Student: The target is Excinuclease ABC subunit A from Pasteurellaceae, possibly just one domain: MKFTKLFVGLVAVGTLAACSQNLSSDIASVGKKAADMVSTQPTFETAAYFCDVQGKRNQVVSATYAFVNGKADSATVTINRQVVGEEMKFDSTYKDGVRFVEGKKVWALGGLDNSFAADTVSSTVPVMFTDNNRILARNCLIAK

The starting design is a 67-residue minibinder: NDDDDDDDDAKRRKEVLLDKLLTAFIARMKAKFGFVPKSIVKILIKLSDKNPDEAEKVLKALIKELN

Predicted structure:
Amino acid sequence: MKFTKLFVGLVAVGTLAACSQNLSSDIASVGKKAADMVSTQPTFETAAYFCDVQGKRNQVVSATYAFVNGKADSATVTINRQVVGEEMKFDSTYKDGVRFVEGKKVWALGGLDNSFAADTVSSTVPVMFTDNNRILARNCLIAK
Amino acid sequence: NDDDDDDDDAKRRKEVLLDKLLTAFIARMKAKFGFVPKSIVKILIKLSDKNPDEAEKVLKALIKELN
Repeated sequence: MKFTKLFVGLVAVGTLAACSQNLSSDIASVGKKAADMVSTQPTFETAAYFCDVQGKRNQVVSATYAFVNGKADSATVTINRQVVGEEMKFDSTYKDGVRFVEGKKVWALGGLDNSFAADTVSSTVPVMFTDNNRILARNCLIAK
Repeated sequence: NDDDDDDDDAKRRKEVLLDKLLTAFIARMKAKFGFVPKSIVKILIKLSDKNPDEAEKVLKALIKELN
């Protein structure tokens, strides 16, 4: 019963949309996946940034970082509320900084050693988001 | 004139907050269930545009249940 209130909340959100076929399928998928879950619980930290996106300044980028056992595990990134990266994995093979990767997508936080942690998220400035070497977000500042 | 400046700052702060809550919801859904319910995300984005205060309440409640 741990997820009963979540399920009720998702159904309530669905009533805001009135008559969505994809909604019913998505809600059913949540119920099915909840039955199959998953033991490890990450902790999360979220930051927002103002970046240059498609030649426009001060566009909102948001990232939620998951930490497992105190180590960066993944990043989920939106640019102007569009999901550009879902659970992008920390790249432990990259030694020139901190980055998260999902296929050809890269979210780079620059040349930080081992300093990226839950308590430094709010002070870490990202370098850029790229997709197949195309820059989707750059010149980021932390949004307070 | 000063009132307009305060309103713009408040709207921008709300926009930033809602974007943070949205990415927090998405990340937690993916972590717990292995997928993101795209139709729910679209509805939450529309709600954020239409009724920011309600969107904030809904997103915070959803995130709380995912913790």

Where does it sit?

Tutor: All structures and outcomes here are computational predictions, and none comes from an experiment. The binder's first helix lies across target strands bearing Phe50, Val60, Ser62, Thr64 and Thr76, with Arg81 and Glu86 nearby. The end of that helix, the following loop and the other two helices meet a helical region of the target, including Leu6, Leu10, Val13 and Val30. This design is our initial baseline.

Student: What do L44Y and E65S do to the binder?

Tutor: Affinity is expected to stay about the same, so the baseline stands. Leu44 in helix 2 packs against target Val13, and Glu65 in helix 3 against target Lys5 and Leu6. The pose shifts and neither replacement finds a steady partner, suggesting that these contacts are dispensable.

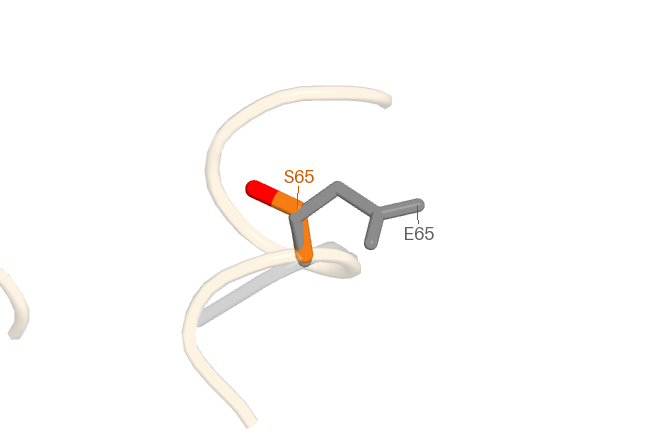
E65S, with the old binder overlaid on the new pose and no target residue near enough to draw; close-ups show old side chains in gray, new ones in orange and target residues in blue. Dashes in these pictures mark polar contacts in a single prediction; the text counts only contacts that most of the models share.

Student: And L22A with I45L?

Tutor: That variant is expected to reduce affinity sharply. Leu22 in helix 1 and Ile45 in helix 2 both pack against target Arg81. Ala22 loses the contact, while Leu45 keeps packing but loses a backbone hydrogen bond to it. Nonpolar packing around the arginine's long side chain may matter, though either mutation could be responsible.

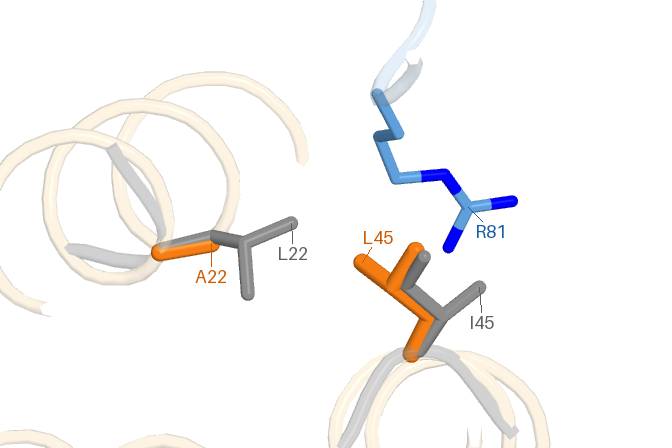
L22A and I45L beside target Arg81, with the old binder overlaid on the new pose.

Student: What about S39N and I40V, in helix 2?

Tutor: No real change in affinity is expected. Asn39 gives up serine's side-chain hydrogen bond to target Asp26 but makes one to the backbone of target Asn22. The shorter Val40 keeps target Leu10, loses Val13 and Leu23, and adds a backbone hydrogen bond to Asp26. Gains and losses may balance.

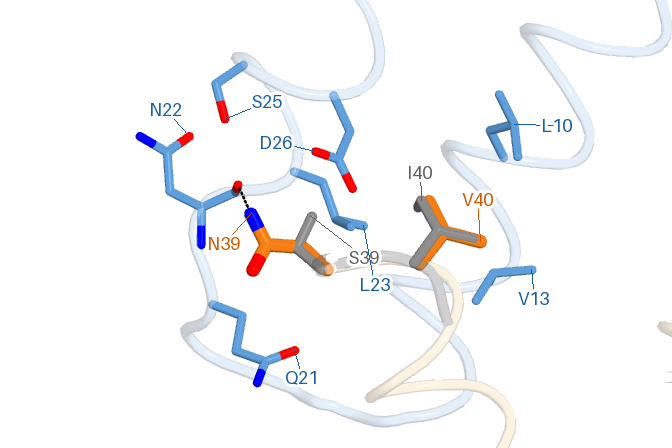
S39N and I40V near target Leu10, Val13, Asn22, Leu23 and Asp26.

Student: How do K30N and K38M fare?

Tutor: They are expected to reduce affinity greatly. In the baseline, Lys30 in helix 1 forms a salt bridge with target Glu86, while Lys38 in helix 2 only grazes target Asp26. Both mutations remove positive charge near acidic residues, but the variant has no reliable pose, so the cause is uncertain.

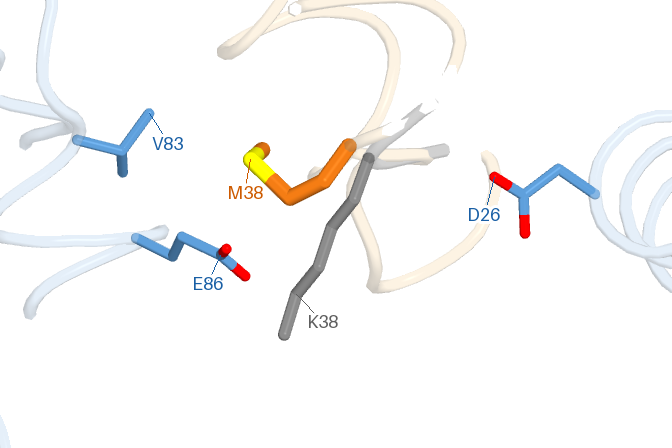
K38M overlaid on the earlier pose, near target Asp26, Val83 and Glu86.

Student: What happens with A10G and K20M?

Tutor: This pair is expected to enhance affinity and becomes the baseline. Both sit in helix 1, where position 10 has no lasting target contact before or after. Met20 packs against target Thr46, Ala47 and Ala48, just as lysine does. An uncharged, flexible side chain plausibly suits that small, largely nonpolar patch, although its effect cannot be separated from the glycine's.

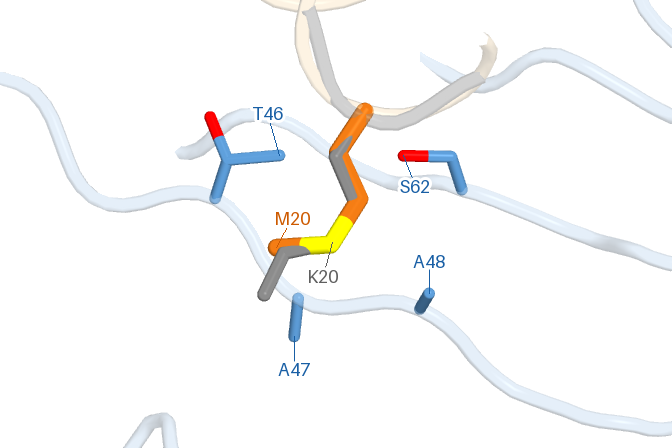
K20M beside target Thr46, Ala47, Ala48 and Ser62.

Student: From there, what do D7S and D19S give?

Tutor: They are expected to enhance affinity, and both carry forward into a new baseline. Position 7 makes no steady contact either way. In helix 1, Asp19 packs against target Val60 and Arg81, whereas Ser19 hydrogen-bonds to target Ser62, which loses its bond to binder Thr23. Binder Glu15 also gains contact with Val60. A small, neutral hydroxyl may fit this strand surface better, though the mutations share the credit.

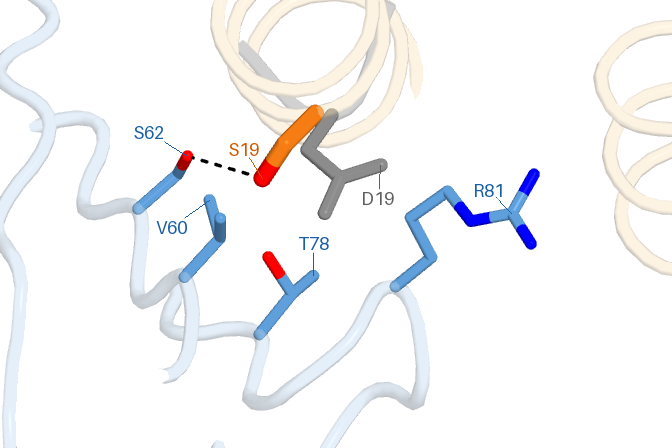
D19S among target Val60, Ser62, Thr78 and Arg81.

Student: And R12K with N67D?

Tutor: Expected affinity hardly moves, so the baseline stays. Lys12 in helix 1 preserves arginine's packing on target Phe50 and adds a hydrogen bond to the backbone of target Asn58. The binder's terminal residue 67 has no steady partner in either form. An extra hydrogen bond need not bring a predicted gain.

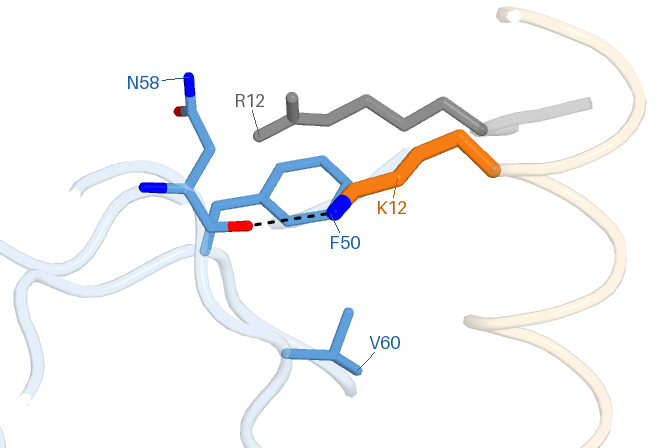
R12K near target Phe50, Asn58 and Val60.

Student: What comes of L22F and F33N?

Tutor: Together they are expected to reduce affinity severely. Phe22 keeps target Arg81 and also reaches Thr78 and Val83. At the end of helix 1, Phe33 nestles against target Leu6, Val30, Lys33 and Ala34, whereas Asn33 merely brushes target Gln41. The pose shifts, and binder Phe35 and Val36 lose contacts too. A polar amide may suit that hydrophobic patch poorly, or the larger residue 22 may displace the helix.

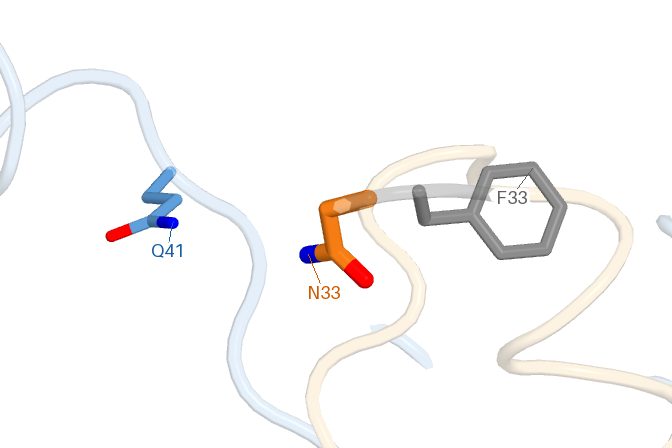
F33N near target Gln41, with the old binder overlaid on the new pose.

Student: How about I26V and I40L?

Tutor: These are expected to leave affinity essentially unchanged. Val26 in helix 1 retains isoleucine's packing against target Thr76 and Val83, so a smaller branched side chain seems sufficient. Leu40 loses target Val13 and Leu23 and scarcely reaches Leu10, with little apparent cost.

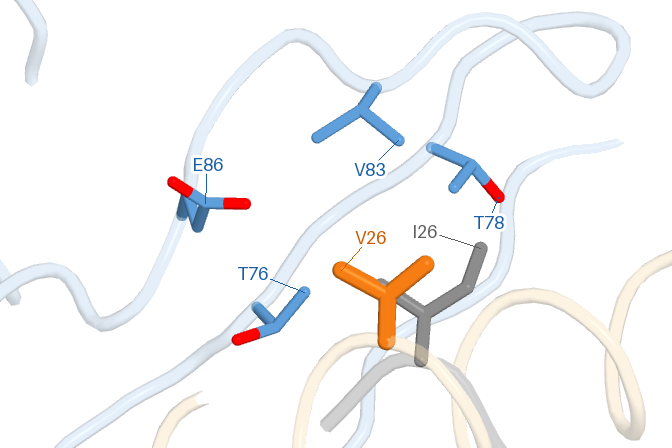
I26V beside target Thr76, Thr78, Val83 and Glu86.

Student: What if V16W accompanies K30N?

Tutor: The variant is expected to reduce affinity. Val16 in helix 1 rests on target Phe50 and Val60, and tryptophan extends this to Ala48, Ala143 and Lys144. Asn30 replaces the salt bridge to target Glu86 with a hydrogen bond. Elsewhere, binder Ile26 loses target Val83, and binder Ile45 its backbone bond to target Arg81. The bulky ring may disturb the helix's seating, but both variants containing Asn30 do poorly, so that is also suspect.

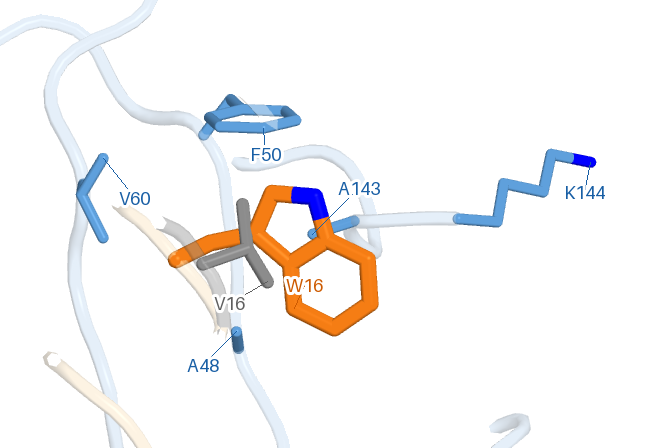
V16W among target Ala48, Phe50, Val60, Ala143 and Lys144.

Student: And K30L with I40F?

Tutor: Little difference in affinity is expected. Leu30 still packs against target Glu86 and Glu87 without a salt bridge, and binder Ala31 gains a backbone hydrogen bond to Glu87. Phe40 holds no steady contact. This suggests that position 30 can do without its charge if a larger nonpolar side chain maintains the packing.

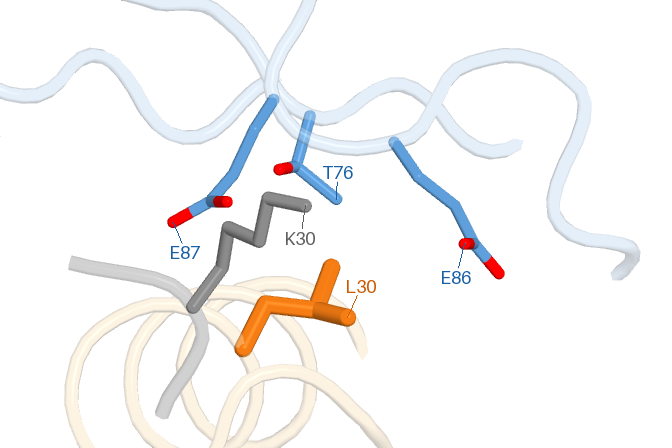
K30L near target Thr76, Glu86 and Glu87.

Student: What is the outcome for S19R and I26F?

Tutor: They are expected to reduce affinity steeply, and no dependable pose emerges. In the baseline, Ser19 bonds to target Ser62, and Ile26 lies against target Thr76 and Val83. Both replacements are larger and could crowd the strands, and Arg19 would bring positive charge near target Arg81, but these remain inferences.

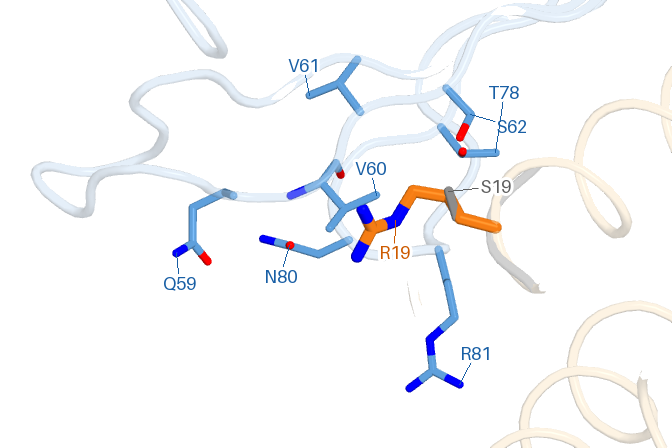
S19R overlaid on the earlier pose, near target Val60, Ser62, Thr78 and Arg81.

Student: What about K32R and F33Y?

Tutor: Affinity is expected to remain comparable. Yet the pose shifts, and neither new residue has a steady contact: position 32 leaves target Phe3, and position 33 leaves the patch around target Leu6 and Val30. The contacts do not explain why this costs so little.

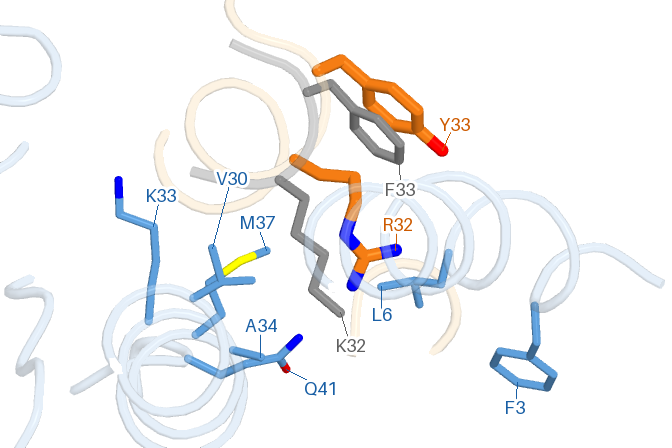
K32R and F33Y near target Phe3, Leu6, Val30, Lys33 and Ala34.

Student: And R12Q with K32Y?

Tutor: The expected affinity matches the baseline's closely. Gln12 still packs on target Phe50, so that contact apparently needs no positive charge. Tyr32 keeps target Phe3 and adds Pro42 and Phe44, reasonable neighbors for an aromatic ring, but without a predicted benefit.

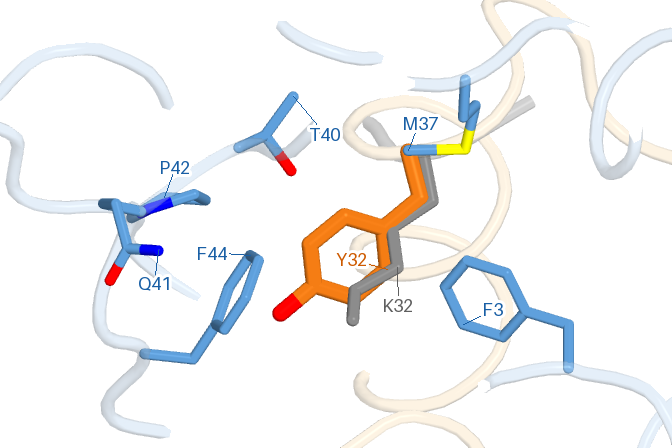
K32Y near target Phe3, Gln41, Pro42 and Phe44.

Student: How do V16T and S19Y compare?

Tutor: That combination is expected to reduce affinity. The more polar Thr16 makes only glancing contact with target Phe50 and Val60, where valine packs. Tyr19 exchanges the hydrogen bond to target Ser62 for packing on Val60, Asn80 and Arg81, and binder Ile45 loses its backbone bond to Arg81. Polarity at 16, bulk at 19 or both could be responsible.

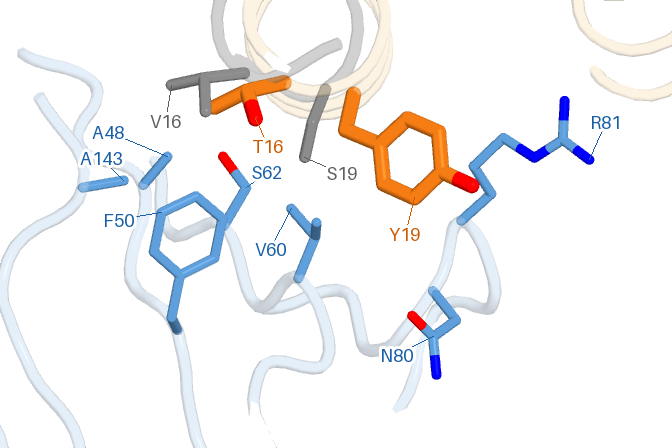
V16T and S19Y near target Phe50, Val60, Ser62, Asn80 and Arg81.

Student: What do I26V and F33V do together?

Tutor: They are expected to have little effect on affinity. Val26 again holds target Thr76 and Val83, while Val33 keeps only target Val30 of phenylalanine's partners. Binder Lys30 also loses its salt bridge. Neither that bridge nor an aromatic ring at 33 appears essential.

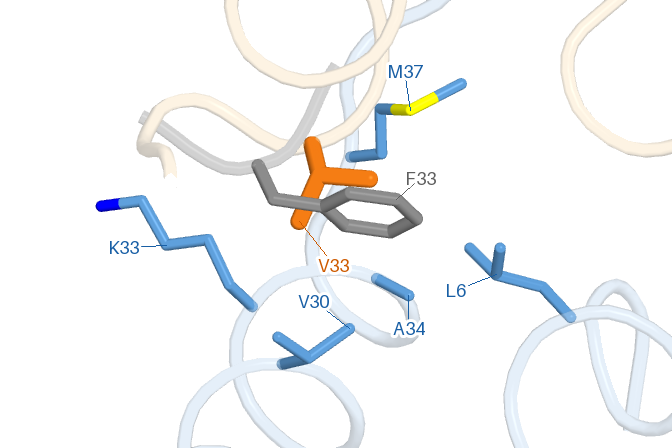
F33V near target Leu6, Val30, Lys33 and Ala34.

Student: And A27L with K32I?

Tutor: This variant is expected to reduce affinity drastically, and its pose cannot be placed with confidence. Baseline Ala27 in helix 1 sits against target Thr64 and Thr76, where leucine may not fit. Lys32 touches target Phe3, but arginine and tyrosine are tolerated in its place. That makes crowding at 27 the likelier explanation, without clearing Ile32.

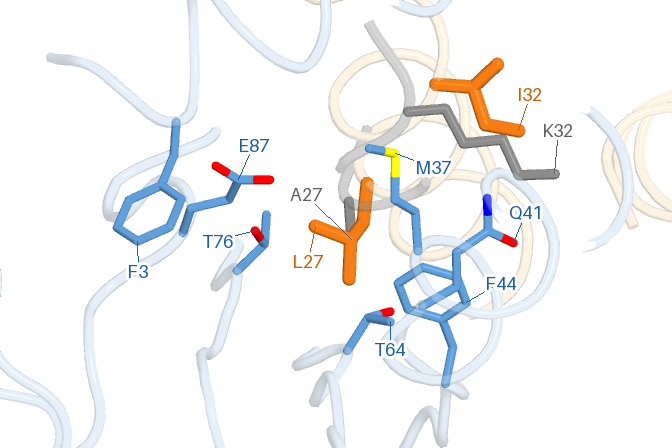
A27L and K32I near target Phe3, Phe44, Thr64 and Thr76.

Student: What about G34K and I40L?

Tutor: No appreciable change in affinity is expected. Loop position 34 has no steady partner as glycine or lysine. Leu40 loses isoleucine's packing on target Leu10, Val13 and Leu23, and as the pose shifts, binder Phe33 loses most of its contacts. This part of the interface seems able to rearrange cheaply.

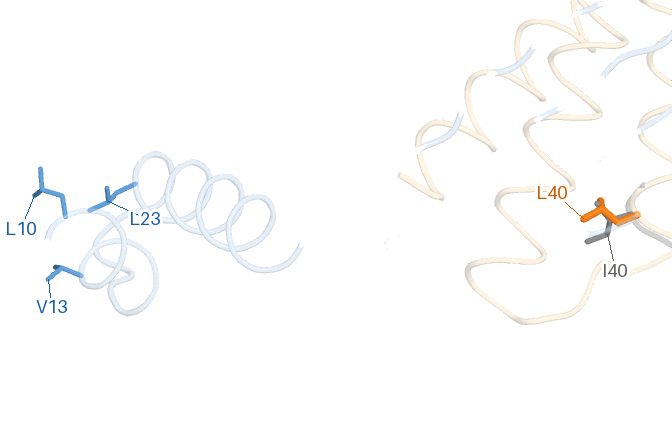
I40L near target Leu10, Val13 and Leu23.

Student: And F35Q with E65R?

Tutor: Affinity is expected to hold roughly level, so the baseline remains. Phe35 in the loop packs against target Ser29 and Val30, and Glu65 against target Lys5 and Leu6. In the shifted pose, neither replacement makes a lasting contact, again suggesting that the target's helical region contributes modestly.

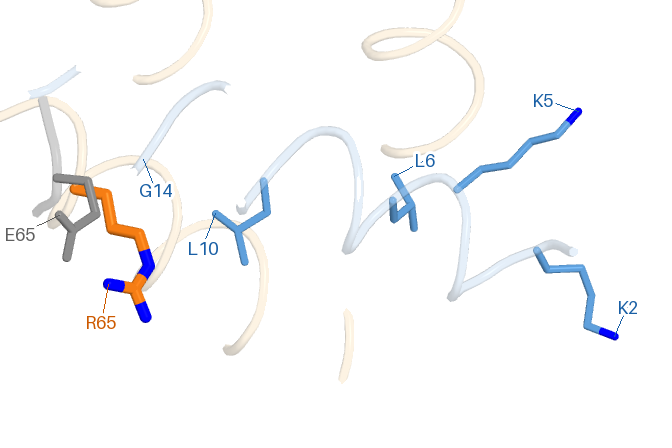
E65R near target Lys2, Lys5, Leu6 and Leu10.

Student: Which design comes out best overall?

Tutor: The baseline carrying D7S, A10G, D19S and K20M. It has a confidently predicted interface and is expected to enhance affinity over the start.

Its sequence is: NDDDDDSDDGKRRKEVLLSMLLTAFIARMKAKFGFVPKSIVKILIKLSDKNPDEAEKVLKALIKELN

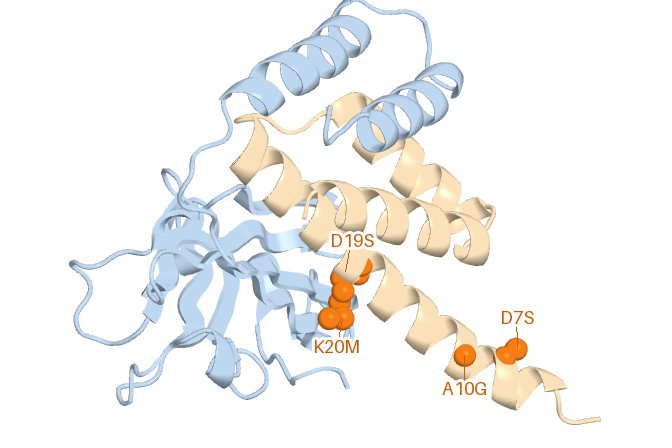
The whole final complex, with the target pale blue, the binder pale orange and side chains that differ from the start as orange spheres.

Student: So what does this target want from a binder?

Tutor: The predictions favor a first helix fitted closely to the target's strands, though paired mutations make each preference tentative. That means a modest hydrophobic residue at binder position 16 against target Phe50 and Val60, serine at 19 for target Ser62, and methionine at 20 over target Thr46, Ala47 and Ala48. They also favor isoleucine or valine at 26 and alanine at 27, both beside target Thr76, with Leu22 and Ile45 kept around target Arg81. Lysine or leucine serves at 30, next to target Glu86.

Binder positions 12, 35, 40, 44 and 65 look forgiving, as do 32 and 33 for some substitutions. The changes to avoid are those found in variants with lower predicted affinity, chiefly added bulk at 16, 19, 22, 26 or 27, alanine at 22, threonine at 16, and asparagine at 30 or 33.